Mutating a minibinder against FliL

The target is FliL, a flagellar protein from an unclassified Oleiphilus, and the sequence used may be just one domain of it. The site spans a helical face and the neighboring strands and loops.

Target sequence: MKFALAFILSMFVTSWAVAEDGETPSKRSIYHNISPAFVSNFGLSEKKLSYVKAEVSLKVENEELLEKVKQNEALVRHQIVMLLSAQTKEQMSAPAAQETIRVAALSRVKEALAEEIGKTGVEDLLFTSFVVQI

Starting 75-residue minibinder: DEEREREKRYEILLLYITYRLERAYLERRLRRLERREEDGDEDVRRLARRVRKGIKVLDRNYKFQIRVVEEEYDD

Predicted structure:
């Protein structure tokens, strides 16, 4: 009985070791959708509902880092909320607004994760939807 | 319409749960930083101020998100 439990545990560990044999060239990037979508007011008018609705996906290096990112999803969401909420109507109306904001969001998310868990964990940030209503 | 009302309630519930989880995370982080603020570390003081501002922004953004949902289903 006791030896059977140890044997099963050993087989499980072996499976993990095989999964970890993926070095840098064979590492698979994983896309993680952050849900729910971001809806944020921008500008100063409370009488008119000017807002952005954004769907975000993160490109994460591997499954180990994905779990750390998930454990810190509130921190990640916070960075994006702060960034979107800080935009002016002029900034949101600019032709390159989506790309400018994407680059800034990626930078802030990477910096926050490095500060909190010692690793960025995120390779890229994508807006899978980005809709502005003025 | 009963279906529209049910959809509205689900969306509001999801917003509330997400907001509460994010706020709880920031509050825990703030308490950690506040214990260290007494040491006089300027970097810690700056981080604590940023977290306090972040909680205010989160609260305001949550109220706004509720307004958006109400407007969308009010028609």
């Amino acid at each position: 009985m006791k030896f059977a439990l140890a044997f099963i545990l050993s087989m499980f560990v072996t499976s993990w070791a095989v999964a970890e044999d993926g070095e840098t060239p064979s590492k698979r990037s994983i896309y993680h959708n952050i849900s729910p979508a971001f809806v944020s007011n921008f500008g100063l008018s409370e009488k008119k509902l000017s807002y952005v609705k954004a769907e975000v996906s993160l490109k994460v290096e591997n499954e180990e880092l994905l779990e750390k990112v998930k454990q810190n999803e509130a921190l990640v969401r916070h960075q994006i909320v702060m960034l979107l909420s800080a935009q002016t109507k002029e900034q949101m109306s600019a032709p390159a607004a989506q790309e400018t904001i994407r680059v800034a969001a990626l930078s802030r998310v990477k910096e926050a994760l490095a500060e909190e868990i010692g690793k960025t964990g995120v390779e890229d940030l994508l807006f899978t939807s980005f809709v502005v209503q003025i | 319409d009963e279906e529209r009302e049910r959809e509205k309630r689900y969306e509001i519930l999801l917003l509330y749960i997400t907001y509460r989880l994010e706020r709880a995370y920031l509050e825990r982080r703030l308490r950690r930083l506040e214990r260290r603020e007494e040491d006089g570390d300027e970097d810690v003081r700056r981080l604590a101020r940023r977290v306090r501002k972040g909680i205010k922004v989160l609260d305001r953004n949550y109220k706004f998100q509720i307004r958006v949902v109400e407007e969308e289903y009010d028609d």

All structures here are predicted, and effects on binding are judged from those models rather than measured.

The binder's first helix starts out running from target Pro36 past Ala74, Arg77 and His78 to Glu115 and Glu116. Its second helix covers target Val81, Met82 and the strand residues around Val39 and Tyr51. Mutations always refer to the binder, and each trial is built on and compared with the best design so far, initially the starting design.

Trial 1 is Leu14Ile + Glu22Trp + Leu26Asn, and predicted affinity decreases sharply. Leu14 lay against target Pro36, Glu22 formed a salt bridge with Arg77, and Leu26 rested on His78. The variant cannot be placed reliably on the target. Losing a charge pair and a nonpolar contact could explain this, but the mutations cannot be separated.

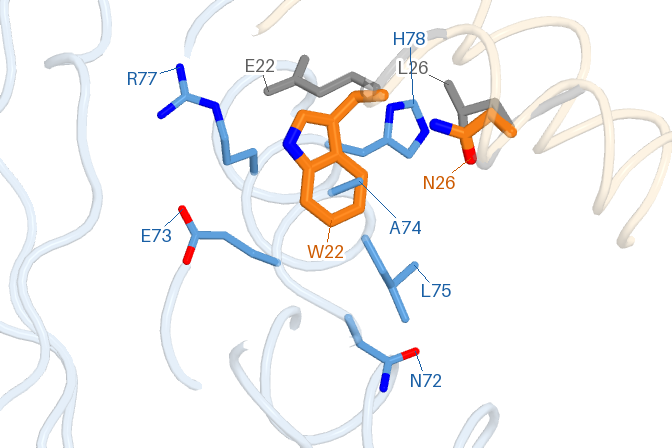
Glu22Trp and Leu26Asn laid onto the earlier pose near target Ala74, Arg77 and His78, with old side chains gray, new ones orange and target residues blue. Dashes in these pictures mark polar contacts in a single prediction; the description keeps to bonds found in a majority of the models.

Trial 2, Glu71Ser, leaves predicted affinity about the same. The glutamate leaned on target Leu49, which the shorter serine only grazes, so that contact seems to contribute little.

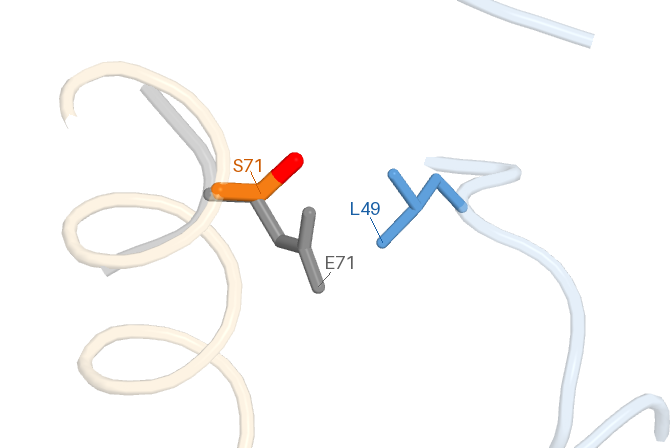
Glu71Ser beside target Leu49.

In trial 3, Leu14Met + Asn61Leu + Gln65Val is predicted to bind far worse. Besides the Leu14 contact with target Pro36, this alters Asn61, which hydrogen-bonded to Ser40 and touched Val81, and Gln65, which lay on Val39. No dependable pose emerges. Leucine and valine side chains cannot hydrogen-bond, which may matter beside a strand.

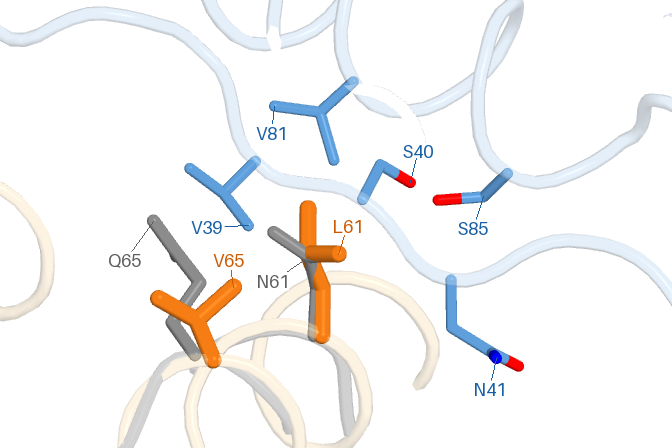
Asn61Leu and Gln65Val laid onto the earlier pose near target Val39, Ser40 and Val81.

Trial 4, Glu22His + Glu71Leu + Glu72Tyr, scores about level with the best design so far. His22 gives up the salt bridge but contacts target Arg77, His78 and Val81, hydrogen-bonding to His78. Leu71 skims Leu49, and position 72 still has no stable partner. Binder Gln65 gains a hydrogen bond to the Val39 backbone, while the salt bridges to target Glu116 and the binder's Asn61 contact with Val81 disappear. Gains and losses may cancel.

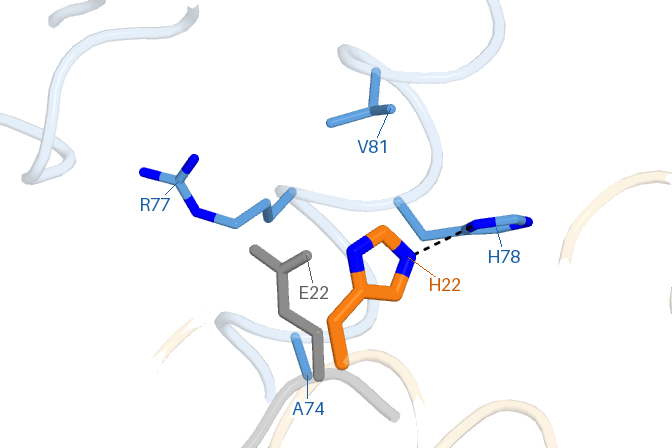
Glu22His among target Ala74, Arg77, His78 and Val81.

With Gly54Asn in trial 5, predicted affinity decreases steeply. The glycine only brushed target His78 and Met82, yet the variant has no trustworthy pose. The helices probably approach too closely here to leave room for asparagine.

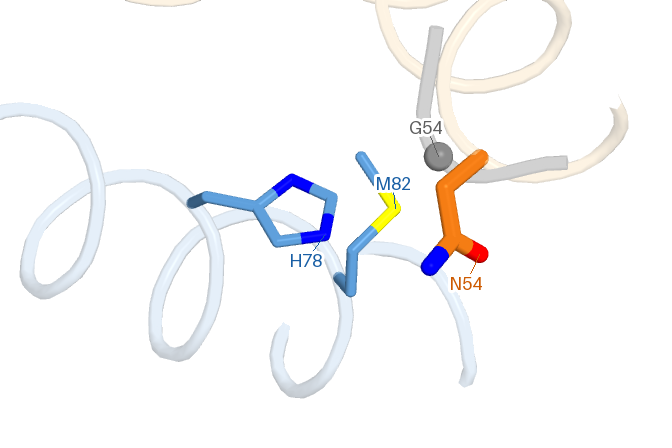
Gly54Asn next to target His78 and Met82.

Trial 6, Val57Ala, scores far below the best design so far. Valine sat against target Met82, and with alanine the placement becomes uncertain. Removing two methyl groups plausibly leaves a gap in a hydrophobic contact.

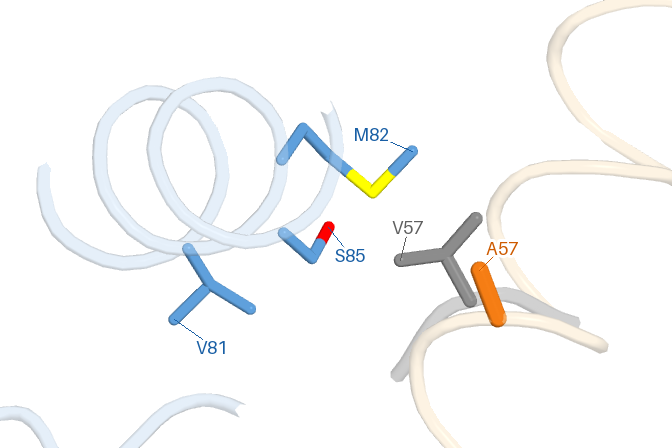
Val57Ala facing target Val81, Met82 and Ser85.

Trial 7 combines Arg29Leu + Arg32Met + Glu72Gln and is predicted to bind much worse. Arg29 paired with target Glu115 and Glu116, and Arg32 with Glu116, while Glu72 had no regular contact. The model finds no convincing arrangement. Stripping both positive charges from beside an acidic patch is a likely cause, though neither is tested alone here.

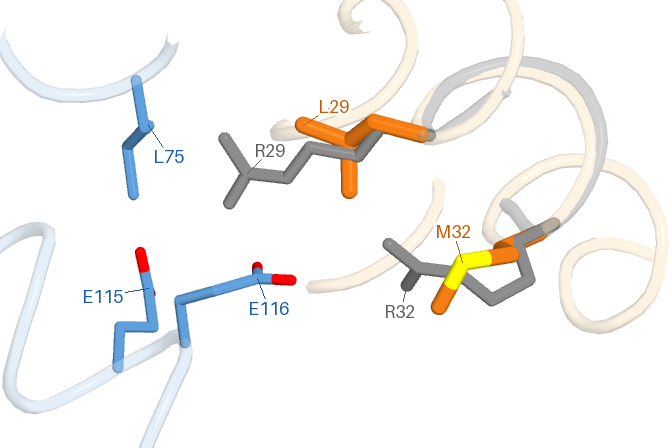
Arg29Leu and Arg32Met laid onto the earlier pose near target Leu75, Glu115 and Glu116.

For trial 8, Leu26Gln + Leu47Asn + Gln65Leu, predicted affinity decreases greatly. Leu26 covered target His78, Leu47 grazed Glu115, and Gln65 met Val39. The new pose is unreliable. As in trials 1 and 3, position 26 turns polar or position 65 nonpolar, and either could be responsible.

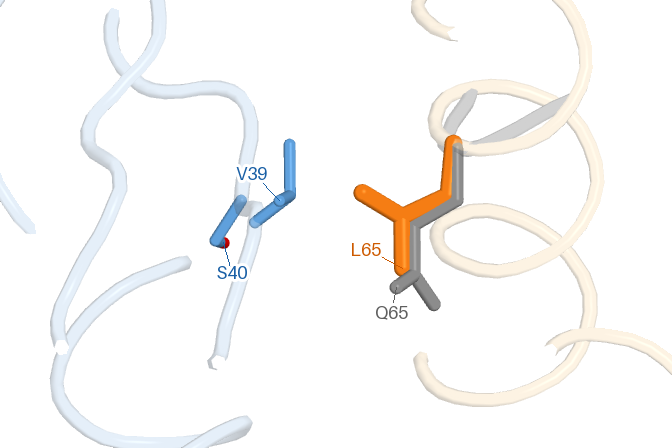
Gln65Leu laid onto the earlier pose beside target Val39 and Ser40.

Trial 9, Arg29His, is predicted to bind worse. Histidine is shorter and mostly neutral, so it probably cannot replace the salt bridges to target Glu115 and Glu116 that this design uses. Its complex is too uncertain to show new contacts.

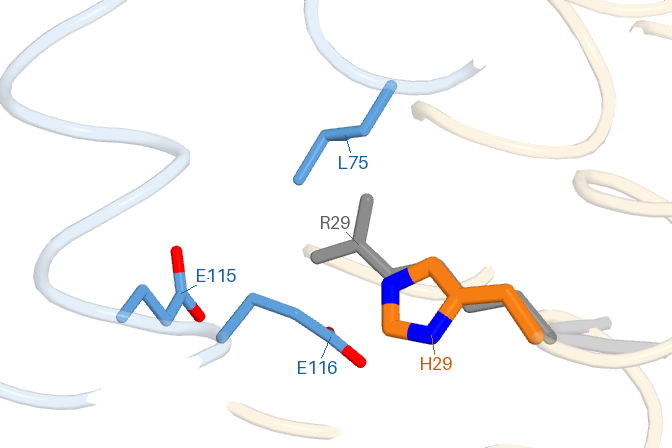
Arg29His near target Leu75, Glu115 and Glu116.

In trial 10, Leu14Glu + Glu22Ile + Leu47Arg scores well below the best design so far, by a large margin. The old residues met target Pro36, Arg77 and Glu115 respectively, and the variant has no credible placement. Isoleucine offers neither glutamate's salt bridge nor histidine's hydrogen bond, which makes position 22 a suspect.

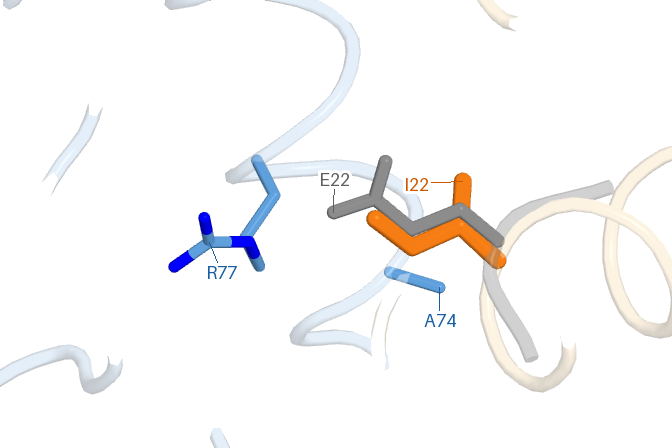
Glu22Ile beside target Ala74 and Arg77.

Trial 11 is Phe64Asn, and predicted affinity decreases drastically. The phenyl ring spanned target Ser40, Asn41 and Tyr51. A small polar amide presumably cannot cover that surface, and the model no longer settles on a pose.

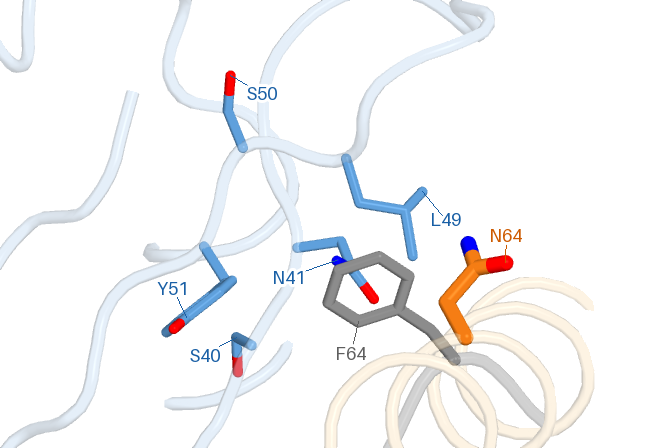
Phe64Asn near target Ser40, Asn41, Leu49 and Tyr51.

With Asn61His in trial 12, predicted affinity increases. Asparagine hydrogen-bonded to target Ser40, whereas histidine bonds to the Val39 backbone and rests against Ser40 and Val81. The ring seems to fill more space while staying polar. Nearby, binder Phe64 reaches Val39 and Gln65 bonds to the Ala37 backbone. Binder Leu15 also meets Pro36, and Arg29 loses its bridge to Glu116. This becomes the best design so far.

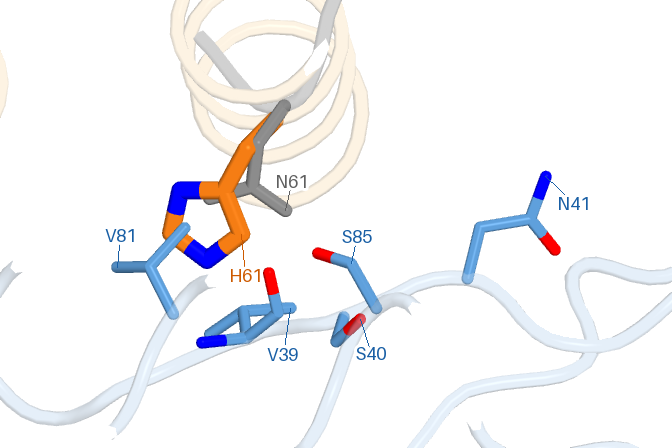
Asn61His among target Val39, Ser40, Asn41 and Val81.

Trial 13, Lys63Ala, scores above that design and is kept. Neither residue has a lasting target contact, so the effect looks indirect, perhaps through alanine's preference for helices. Binder Tyr62 gains a hydrogen bond to target Arg77, while His61 loses its bond to Val39, so that particular bond appears dispensable.

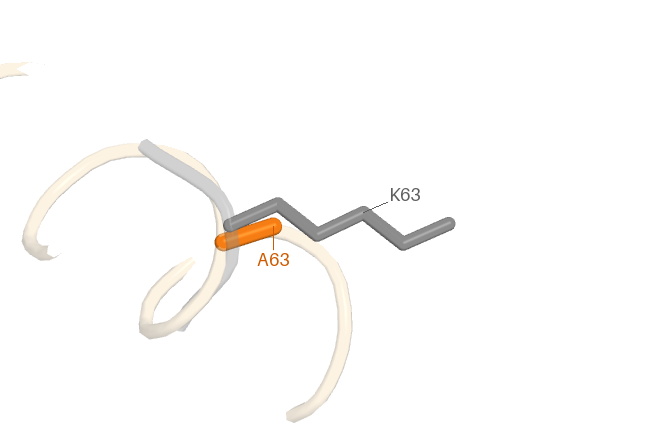
Lys63Ala, with no target residue close enough to draw.

Trial 14, Leu14Glu + Lys53Asp + Glu71Ile, is predicted to bind better, and all three mutations carry forward. Leu14 had by now drifted off target Pro36, and Glu14 restores that contact. Ile71 sits more fully against Leu49, a sensible nonpolar pairing, while binder position 53 stays clear of the target. No single mutation can be credited, but Glu14, also present in trial 10, is evidently acceptable in this setting.

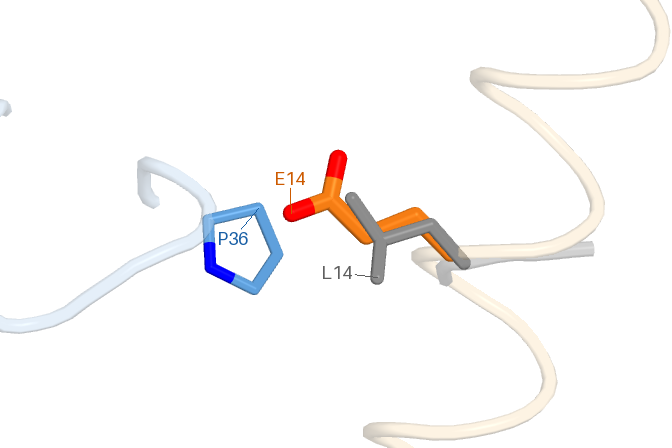
Leu14Glu beside target Pro36.

In trial 15, Gln65Glu, predicted affinity decreases. Glutamine hydrogen-bonded to the backbone of both target Ala37 and Val39. Glutamate still touches Phe38 and Val39 and keeps the Val39 bond, but loses Ala37. The likely reason is that an amide can both donate and accept hydrogen bonds, whereas a carboxylate only accepts.

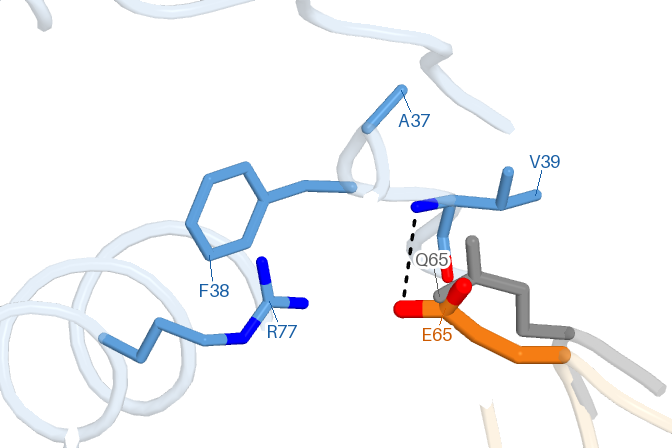
Gln65Glu along target Ala37, Phe38 and Val39.

Trial 16, Arg67Lys, makes no appreciable difference to predicted affinity. Arg67 bonded to the target Glu46 backbone at the start but has no consistent contact at this stage, and lysine only brushes Glu46 and Leu49. Arginine stays.

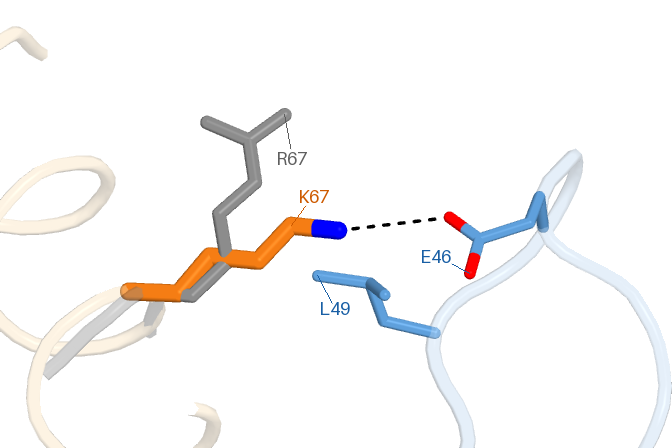
Arg67Lys near target Glu46 and Leu49.

Trial 17, Arg29Lys + Leu47Arg + Val68Ile, scores above the best design so far and replaces it. Ile68 meets target Val39 and Tyr51 as valine did, and its extra carbon may fill that patch better, though it is not tested alone. Position 47 has no stable contact before or after. Arg29 was only grazing Glu115 by now, which may be why Lys29 is tolerated without a partner.

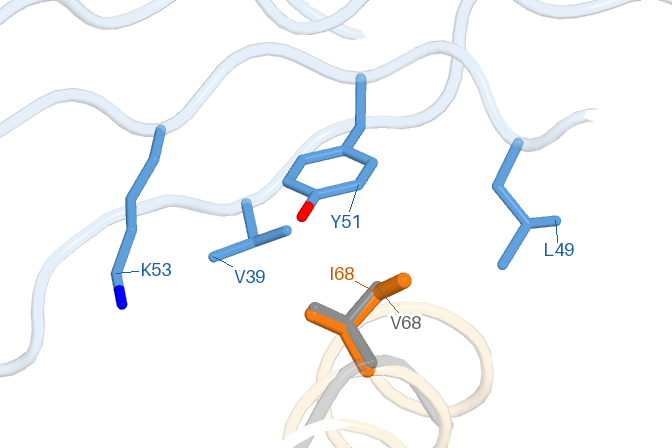
Val68Ile near target Val39, Leu49, Tyr51 and Lys53.

With Ile12Leu in trial 18, predicted affinity is essentially unchanged. Neither of these similar side chains engages the target, and the mutation is not kept.

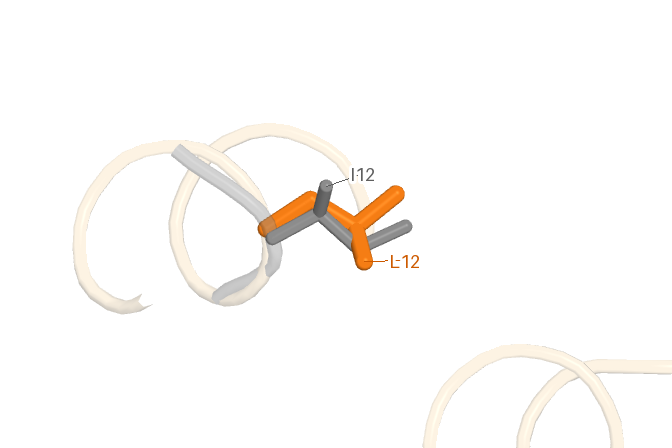
Ile12Leu, with no target residue near enough to show.

Trial 19, Ile12Leu + Gln65Glu + Ile66Val, scores about even with the best design so far and is not adopted. Positions 12 and 66 remain out of contact. Glu65 keeps its hold on target Val39 but loses Ala37 and Phe38, and the binder's Leu15 and Tyr62 let go of Pro36 and Arg77. The contacts do not explain why this costs so little, so the penalty in trial 15 may depend on context.

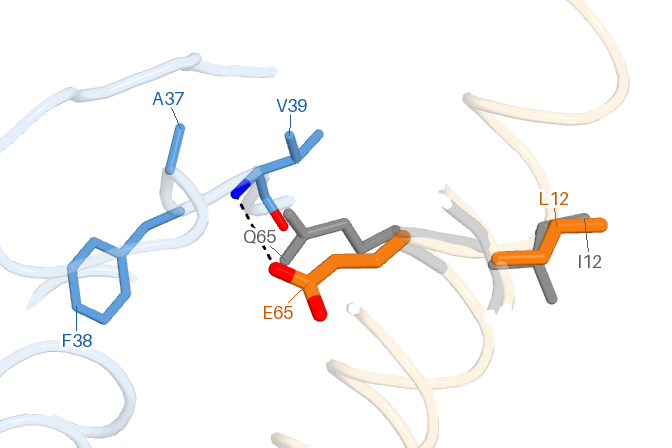
Gln65Glu and Ile12Leu, with target Ala37, Phe38 and Val39 drawn.

The best design overall comes from trial 17 and carries Leu14Glu + Arg29Lys + Leu47Arg + Lys53Asp + Asn61His + Lys63Ala + Val68Ile + Glu71Ile. It is predicted to bind far better than the starting design, with a confidently modelled interface.

Final sequence: DEEREREKRYEILELYITYRLERAYLERKLRRLERREEDGDEDVRRRARRVRDGIKVLDRHYAFQIRIVEIEYDD

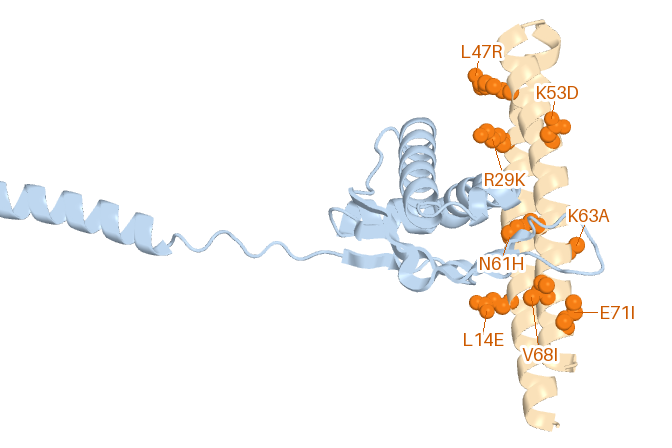
The whole final complex, with the target pale blue, the binder pale orange and side chains that differ from the start as orange spheres.

The predictions favor a binder that covers the target's strands closely. That means a large ring at position 64, lying across target Val39, Ser40, Asn41 and Tyr51, and a branched hydrophobe at 68 against Val39 and Tyr51. Histidine suits position 61, between Ser40 and Val81, and glutamine is the safest choice at 65 for bonding to the Ala37 and Val39 backbone.

Against the target's helix, the predictions favor glycine at binder position 54 and valine at 57 beside Met82. Position 22 seems to need a polar partner for target Arg77 or His78. Binder Leu26 on His78 and Tyr62 bonding to Arg77 are also worth keeping, on weaker evidence. The salt bridges to target Glu115 and Glu116 seem to matter in the starting design but are absent from the final one, and binder positions 12, 67 and 71 tolerate the mutations tried. The main things to avoid are crowding position 54, shrinking 57 or 64, and probably putting purely nonpolar side chains at 22, 61 or 65.